# Editing a minibinder against a DUF5615 protein

The target was a DUF5615 domain-containing protein from Kosakonia.

Target sequence: MTSNKRWLSFILAEEGTFDALLCKFERAFQQPLICRDDKGRYIARAVCQDFEIQVIDKQDRLSELLCDEHYVLDVIIASDDHFNEAFEARIKALLSDHAIQWTRRRWAPHSLS

Starting binder: NKVSKKDVRKARRKGFDFRDVRDAYYRGDKESLRKLVKEMVEAMKKMGISEAVIRALEEIANR

In silico complex, binder last:
Amino acid sequence: MTSNKRWLSFILAEEGTFDALLCKFERAFQQPLICRDDKGRYIARAVCQDFEIQVIDKQDRLSELLCDEHYVLDVIIASDDHFNEAFEARIKALLSDHAIQWTRRRWAPHSLS
Amino acid sequence: NKVSKKDVRKARRKGFDFRDVRDAYYRGDKESLRKLVKEMVEAMKKMGISEAVIRALEEIANR
């Protein structure tokens, strides 16, 4: 079931360690984040009721080109029920309530209409 | 592939942003990744970006 897959991505403004950041996300989403090594990059994932999240470390240990200056949160939806401003606002509020700072967000592969 | 932080920073200073490459790569969208890399490589060659960066970028597209 991969059609209509969409990502709501946030460029995070968090300066602490990846582990400290994951603790914030576990509290915010009330789900354990399972961290795995994905081809030289740590990615932590959680399955929530009707969406998934992944938190991506800024360092890629195999390719300097893929290294980022910031951590990233991807919120992954499989249906258009959440492809709207109300869901986006819900996620923003959740991040704000748990002191998770971000500078930029975008939808992929396509923006909201 | 061995590309230095300095080489990557030089490319970024010339206006090349690798975040879209990272996003397409981890999203698993190979079609978008290959198209993006092809366009970036063409622009990089015109601007004299180091061959090491170009090869590293092409390697990512072929994984």
């Amino acid at each position: 079931m991969t059609s209509n897959k969409r990502w709501l991505s946030f460029i995070l403004a968090e300066e602490g360690t990846f582990d400290a950041l994951l603790c914030k996300f576990e509290r915010a989403f009330q789900q354990p984040l399972i961290c795995r090594d994905d081809k030289g990059r740590y990615i932590a994932r959680a399955v929530c009721q009707d969406f998934e999240i992944q938190v991506i470390d800024k360092q890629d240990r195999l390719s300097e080109l893929l290294c980022d200056e910031h951590y990233v949160l991807d919120v992954i939806i499989a249906s258009d029920d959440h492809f709207n401003e109300a869901f986006e606002a819900r996620i923003k509020a959740l991040l704000s309530d748990h002191a998770i700072q971000w500078t930029r967000r975008r939808w992929a592969p396509h923006s909201l209409s | 592939n061995k590309v230095s932080k300095k080489d990557v920073r030089k490319a970024r200073r010339k206006g090349f942003d690798f975040r879209d490459v990272r996003d397409a790569y981890y999203r698993g969208d190979k079609e978008s990744l290959r198209k993006l890399v092809k366009e970036m490589v063409e622009a990089m060659k015109k601007m004299g970006i180091s061959e090491a960066v170009i090869r590293a970028l092409e390697e990512i597209a072929n994984r």

All structures and outcomes here are model predictions, and experiments might show something different.

## The binder's N-terminal region and helix 2

The first design made two edits in binder helix 2, D to Q at position 20 and R to E at position 22. Neither original residue had assignable contacts, because the starting binder, the initial reference, could not be placed reliably on the target. The pair ranked lower and was dropped. Its placement was also uncertain, so no contact explained the result.

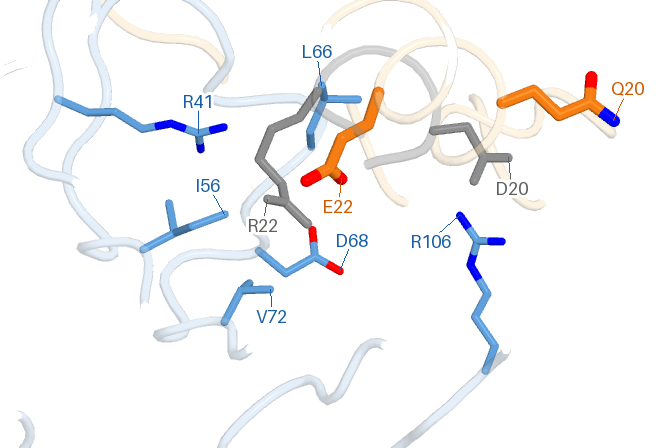
Binder edits D to Q at position 20 and R to E at position 22, with old side chains in gray, new ones in orange and target residues, including R41, D68 and R106, in blue. These views use one predicted model apiece and draw its polar contacts as dashes; some don't hold up in repeat predictions, and the text doesn't count them.

Next came N to M at position 1, in the binder's opening loop, and V to K at position 8, in helix 1, both without known partners. The edits were predicted to be neutral and were not kept. The binding mode remained undefined.

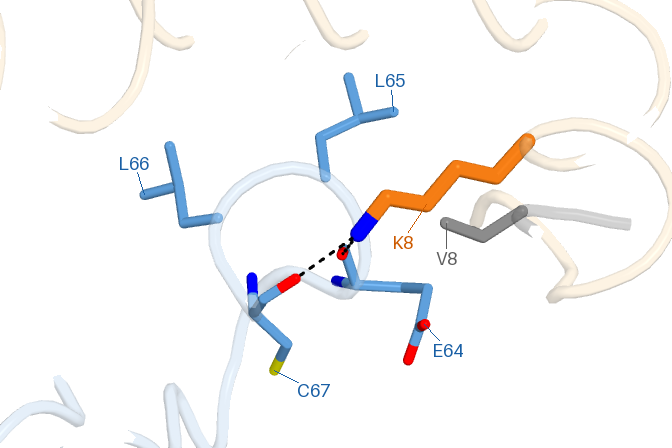
V to K at binder position 8, with target E64, L65, L66 and C67.

R to H at position 27 shortened a basic side chain in helix 2, again with no established contacts. This design ranked about level with the reference and was set aside, still lacking a dependable orientation.

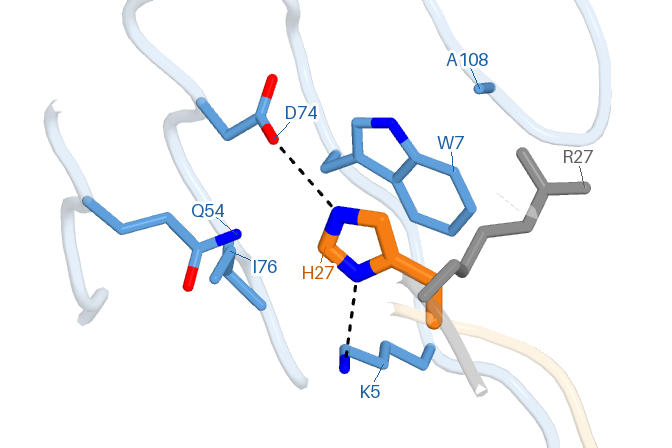
R to H at binder position 27, with target residues including W7, Q54 and D74.

D to P at position 23 replaced another helix 2 residue whose partners were unknown. The calculation disfavored it. No reliable complex emerged, but proline lacks a backbone amide hydrogen and may have disrupted the helix.

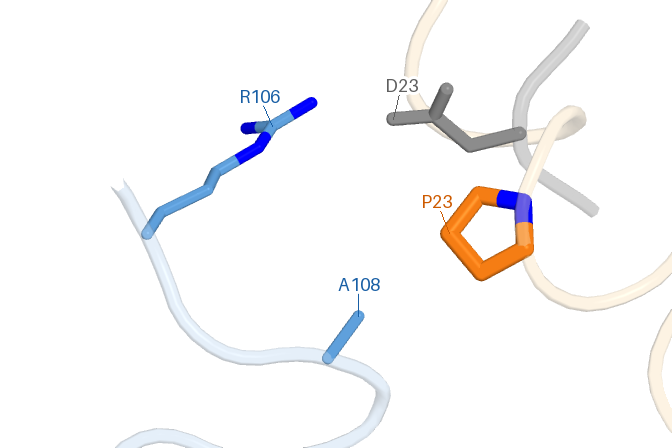
D to P at binder position 23, with target R106 and A108.

In the opening loop, S to A at position 4 removed a hydroxyl with no assigned partner. The ranking was essentially unchanged, the placement stayed uncertain, and the starting binder remained the reference.

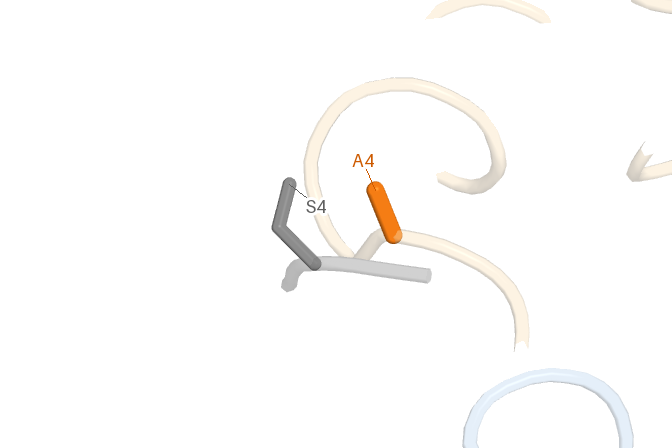
S to A at binder position 4, with no target residue close enough to draw.

Y to M at position 26 and R to W at position 27 put hydrophobic side chains at adjacent helix 2 sites, neither with defined contacts. The combination performed much like the reference in silico and was not retained. Added hydrophobicity in this form did not settle the binder on the target.

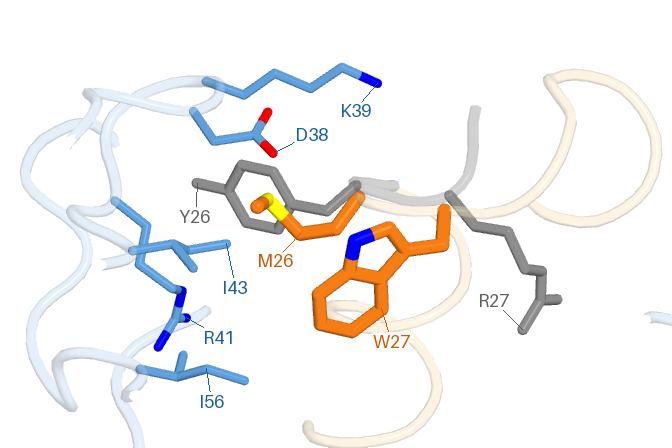
Y to M at binder position 26 and R to W at position 27, with the old binder laid onto the new pose near target K39, R41, I43 and I56.

Y to I at position 26 then replaced the same tyrosine alone. This design ranked far higher and became the reference. The binder now had a credible placement, with its I26 resting against target R41, I43 and I56, all in strands. A compact, branched side chain probably suited the two isoleucines and the aliphatic stem of the arginine better than a bulky phenol did. Flexible methionine had brought no such gain, although its companion edit clouded that comparison.

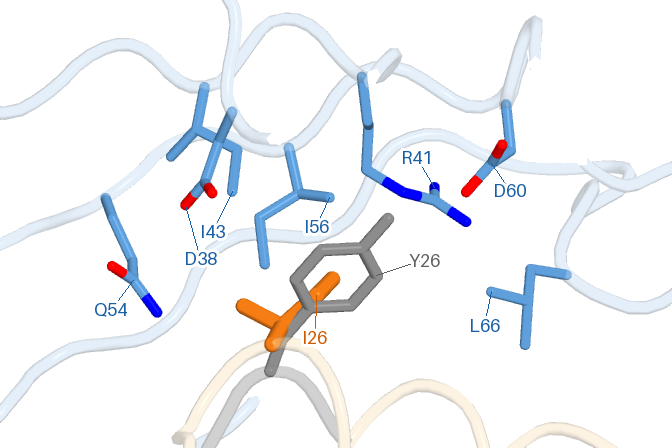
Y to I at binder position 26, with target residues including R41, I43 and I56.

## Around target L65, L66 and D68

F to Y at position 18 added a hydroxyl to a helix 2 ring that lay against target L65. The modelled interface deteriorated, and phenylalanine stayed. The tyrosine still touched L65, so the cost may have come from putting a polar group in hydrophobic surroundings.

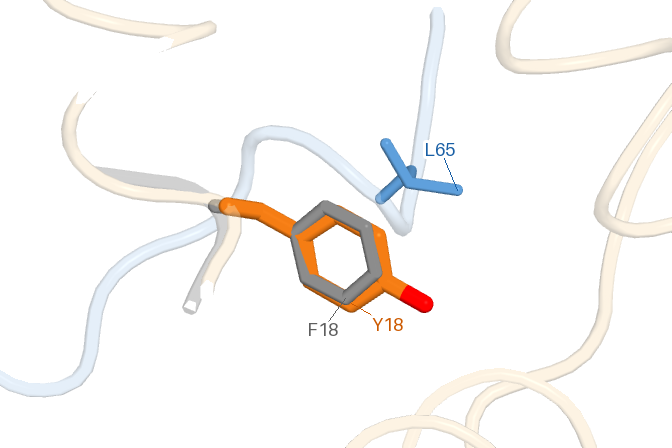
F to Y at binder position 18, with target L65.

The next design combined R to V at position 12 with I to M at position 60. Binder R12, in helix 1, had hydrogen-bonded to the backbone of target C67, while binder I60, in helix 4, had packed against target L65 and L66. The calculation strongly disfavored the pair, and the binder could no longer be placed reliably. Valine's side chain cannot make that hydrogen bond, and methionine may have fitted the leucines less snugly, but either edit could have been responsible.

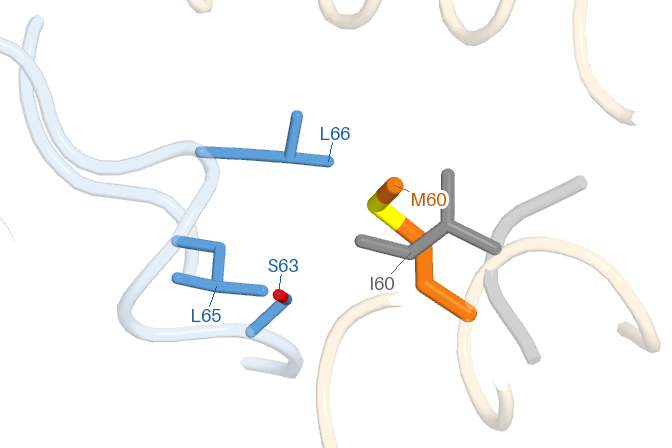
I to M at binder position 60, with target S63, L65 and L66.

L to K at position 57 changed a helix 4 residue that also contacted target L65. The design ranked far lower and lost its defined binding mode. Lysine probably brought a charge where nonpolar packing was needed, against the target or among the binder's own helices.

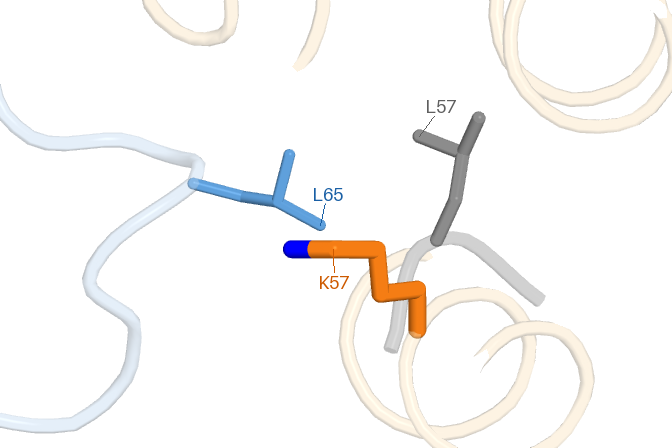
L to K at binder position 57, with the variant laid onto the earlier design's pose beside target L65.

R to M at position 22 was paired with A to G at position 56. Binder R22 had formed a salt bridge with target D68 but also pressed against target R41, bringing two positive charges together. Binder A56, in helix 4, only grazed target L65. The modelled interface improved greatly, and both edits entered the reference.

Binder M22 packed against target L66 and D68, while G56 remained marginal. Binder V3 also gained contact with target L65, and binder R63 with target L62. Trading charge repulsion for nonpolar packing plausibly outweighed the lost salt bridge, although neither edit was tested alone. The earlier glutamate at position 22 had also removed the positive charge, but it was polar and came with another edit in a binder with no settled placement.

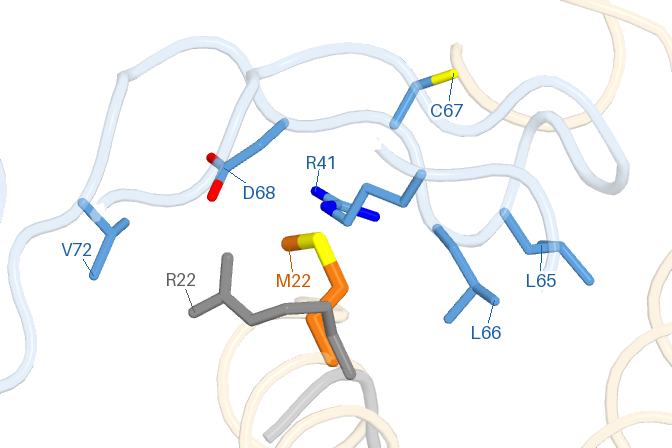
R to M at binder position 22, with target residues including R41, L66 and D68.

V to W at position 53 enlarged a helix 4 residue that had just brushed target L65. This design underperformed the reference in silico. Tryptophan packed against that leucine and binder R12 reached target E69, but binder V8 and L57 both lost their packing with target L65. The large ring apparently displaced contacts worth more than its own.

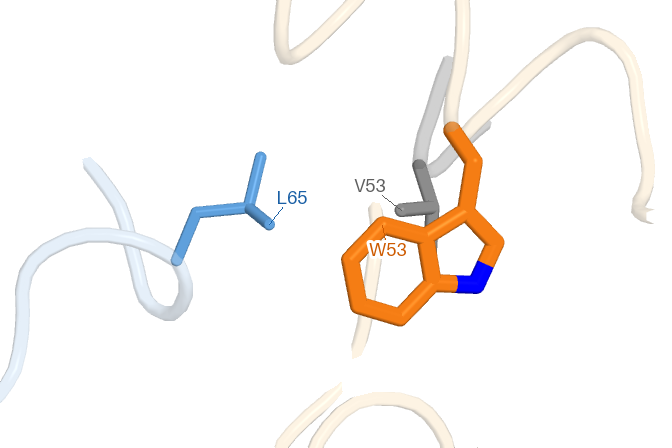
V to W at binder position 53, with target L65.

I to L at position 60 moved the branch point of a side chain lying against target L65 and L66. The edit was predicted to be deleterious, so isoleucine was retained. Leucine kept both partners, although binder R63 lost contact with target L62. The contacts explained little, and a subtle preference for isoleucine's shape was one possibility.

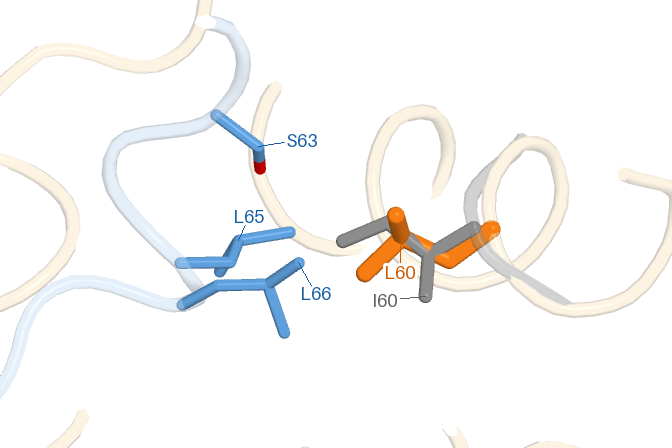
I to L at binder position 60, with target S63, L65 and L66.

## The target's strands and the binder's periphery

D to L at position 23 replaced a helix 2 aspartate that formed a salt bridge with target R106. The calculation favored this design, which became the reference. Leucine made only light contact with target I56 and V72, but its neighbors gained packing: binder R19 with target D68, binder M22 with target R41, and binder I26 once again with target I43. A moderately sized nonpolar residue, better suited to a helix than aspartate or proline, may have let helix 2 sit more closely.

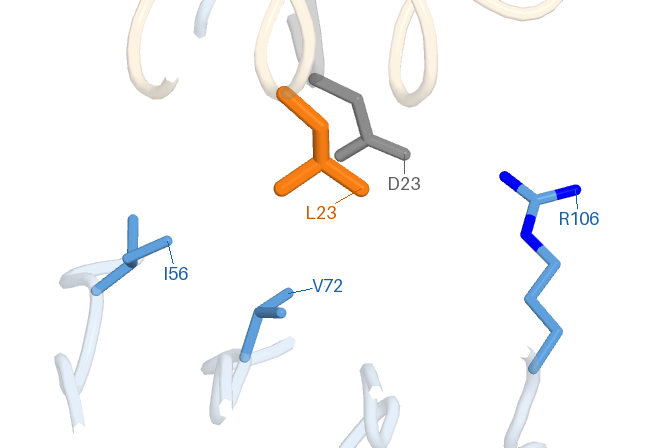
D to L at binder position 23, with target I56, V72 and R106.

S to D at position 4 accompanied R to K at position 27. Binder S4 had skimmed target E64, whereas binder R27 had lain against target W7, hydrogen-bonded to S9 and formed a salt bridge with D74. The pair ranked far below the reference.

Binder K27 kept only the contact with target W7, binder D4 had no persistent partner, and binder R19 lost its packing with target D68. Lysine probably could not reproduce the polar network of arginine's broad guanidinium group, though repulsion between the new aspartate and target E64 may have contributed. Earlier replacements of R27 had been neutral, presumably because there was then no settled interface to lose.

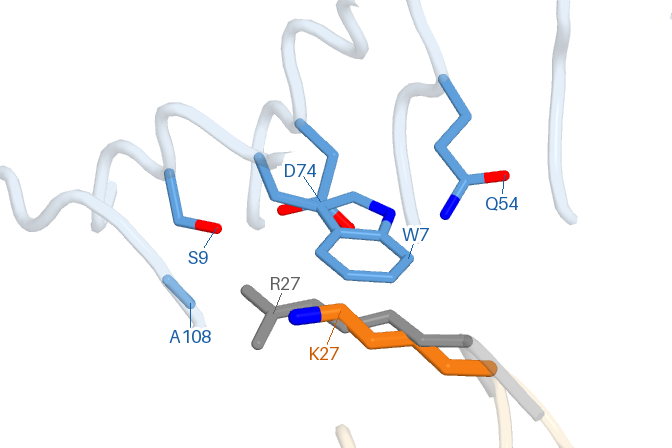
R to K at binder position 27, with target residues including W7, S9 and D74.

K to R at position 35 altered a helix 3 residue with no lasting target contact. The edit was predicted to be neutral and was not carried forward. Arginine found no steady partner either, consistent with a conservative change outside the interface.

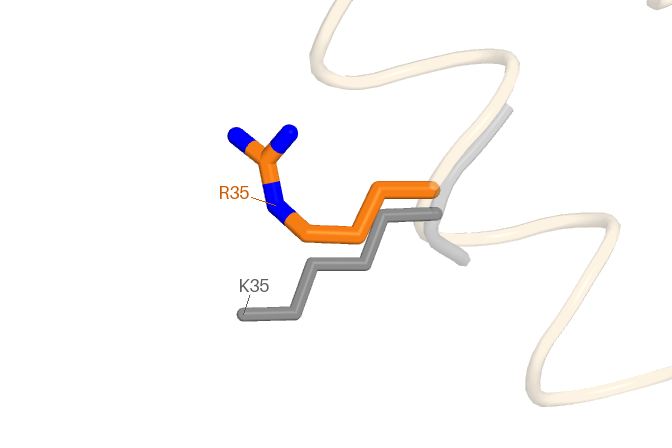
K to R at binder position 35, with no target residue near enough to show.

Another design joined D to P at position 20 with V to T at position 53. Binder D20 had made a salt bridge with target R106, and binder V53 had lightly touched target L65. The modelled interface deteriorated sharply.

Neither new residue held a target contact. Binder L23 and D29 gained packing with target V72 and W7, respectively, but binder V8 left target E64, binder R12 lost its hydrogen bond to target C67, and binder R19 stopped packing against target D68. Besides removing the salt bridge, proline may have distorted helix 2, though its effect could not be separated from threonine's.

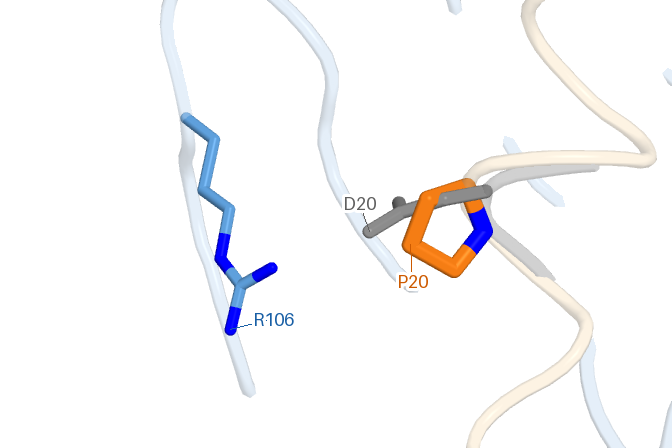
D to P at binder position 20, with target R106.

V to Y at position 8 and L to W at position 23 introduced two aromatic rings. Binder V8 had packed against target E64 and L65, while binder L23 had just reached target I56 and V72. The design underperformed by a wide margin in silico.

The tryptophan contacted target S9, I11, V72 and R106 and hydrogen-bonded to D74. Binder V21, Y25 and I60 gained contacts too. However, the new tyrosine kept only target L65, binder K5 left target E64, and both the hydrogen bond from binder R12 and the packing of binder R19 against target D68 disappeared. The added bulk at either site may have shifted the binder, enriching one patch at the expense of helix 1.

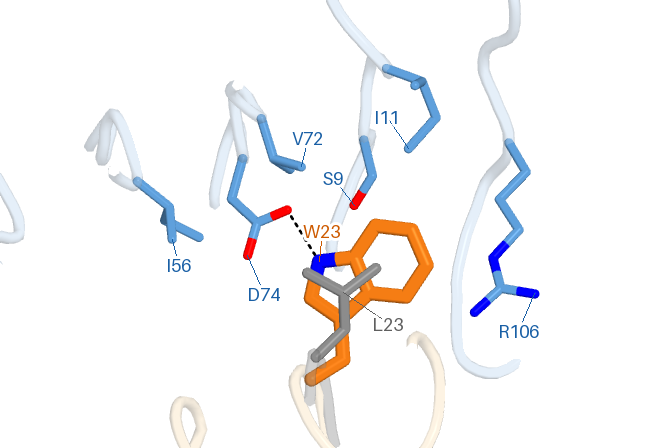
L to W at binder position 23, with target S9, I11, I56, V72, D74 and R106.

## The whole interface

The best design carried R to M at position 22, D to L at position 23, Y to I at position 26 and A to G at position 56. It ranked far higher than the starting binder, and its interface was predicted with confidence.

Final binder: NKVSKKDVRKARRKGFDFRDVMLAYIRGDKESLRKLVKEMVEAMKKMGISEAVIRGLEEIANR

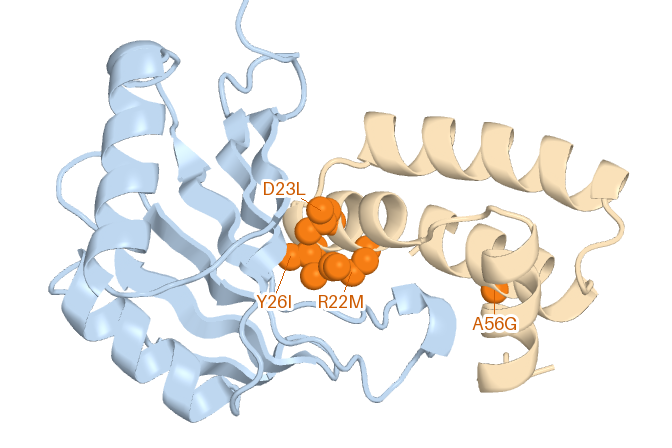
The final complex, with the target in pale blue, the binder in pale orange and side chains that differ from the start as orange spheres.

The predictions favored a binder that covered two hydrophobic patches. On the strands, target R41, I43 and I56 suited a compact, branched isoleucine at binder position 26, the edit with the clearest individual benefit. Beside it, the favored residues were nonpolar and moderate in size: leucine at position 23 and, on less direct evidence, methionine at position 22. The second patch, target L65 and L66, was covered by binder V3, V8, F18, M22, Y25, L57 and I60, with phenylalanine preferred to tyrosine at position 18 and isoleucine to leucine at position 60.

Around these patches, the favored design kept specific polar links: binder R12 to the backbone of target C67, binder R19 to target D68, binder D20 to target R106, and binder R27 to target S9 and D74. The predictions argued against charge or added polarity facing target L65, proline in helix 2, and large aromatic residues that gained contacts while existing ones were lost. More tentatively, they disfavored a positive charge at binder position 22, next to target R41, and lysine as a substitute for binder R27.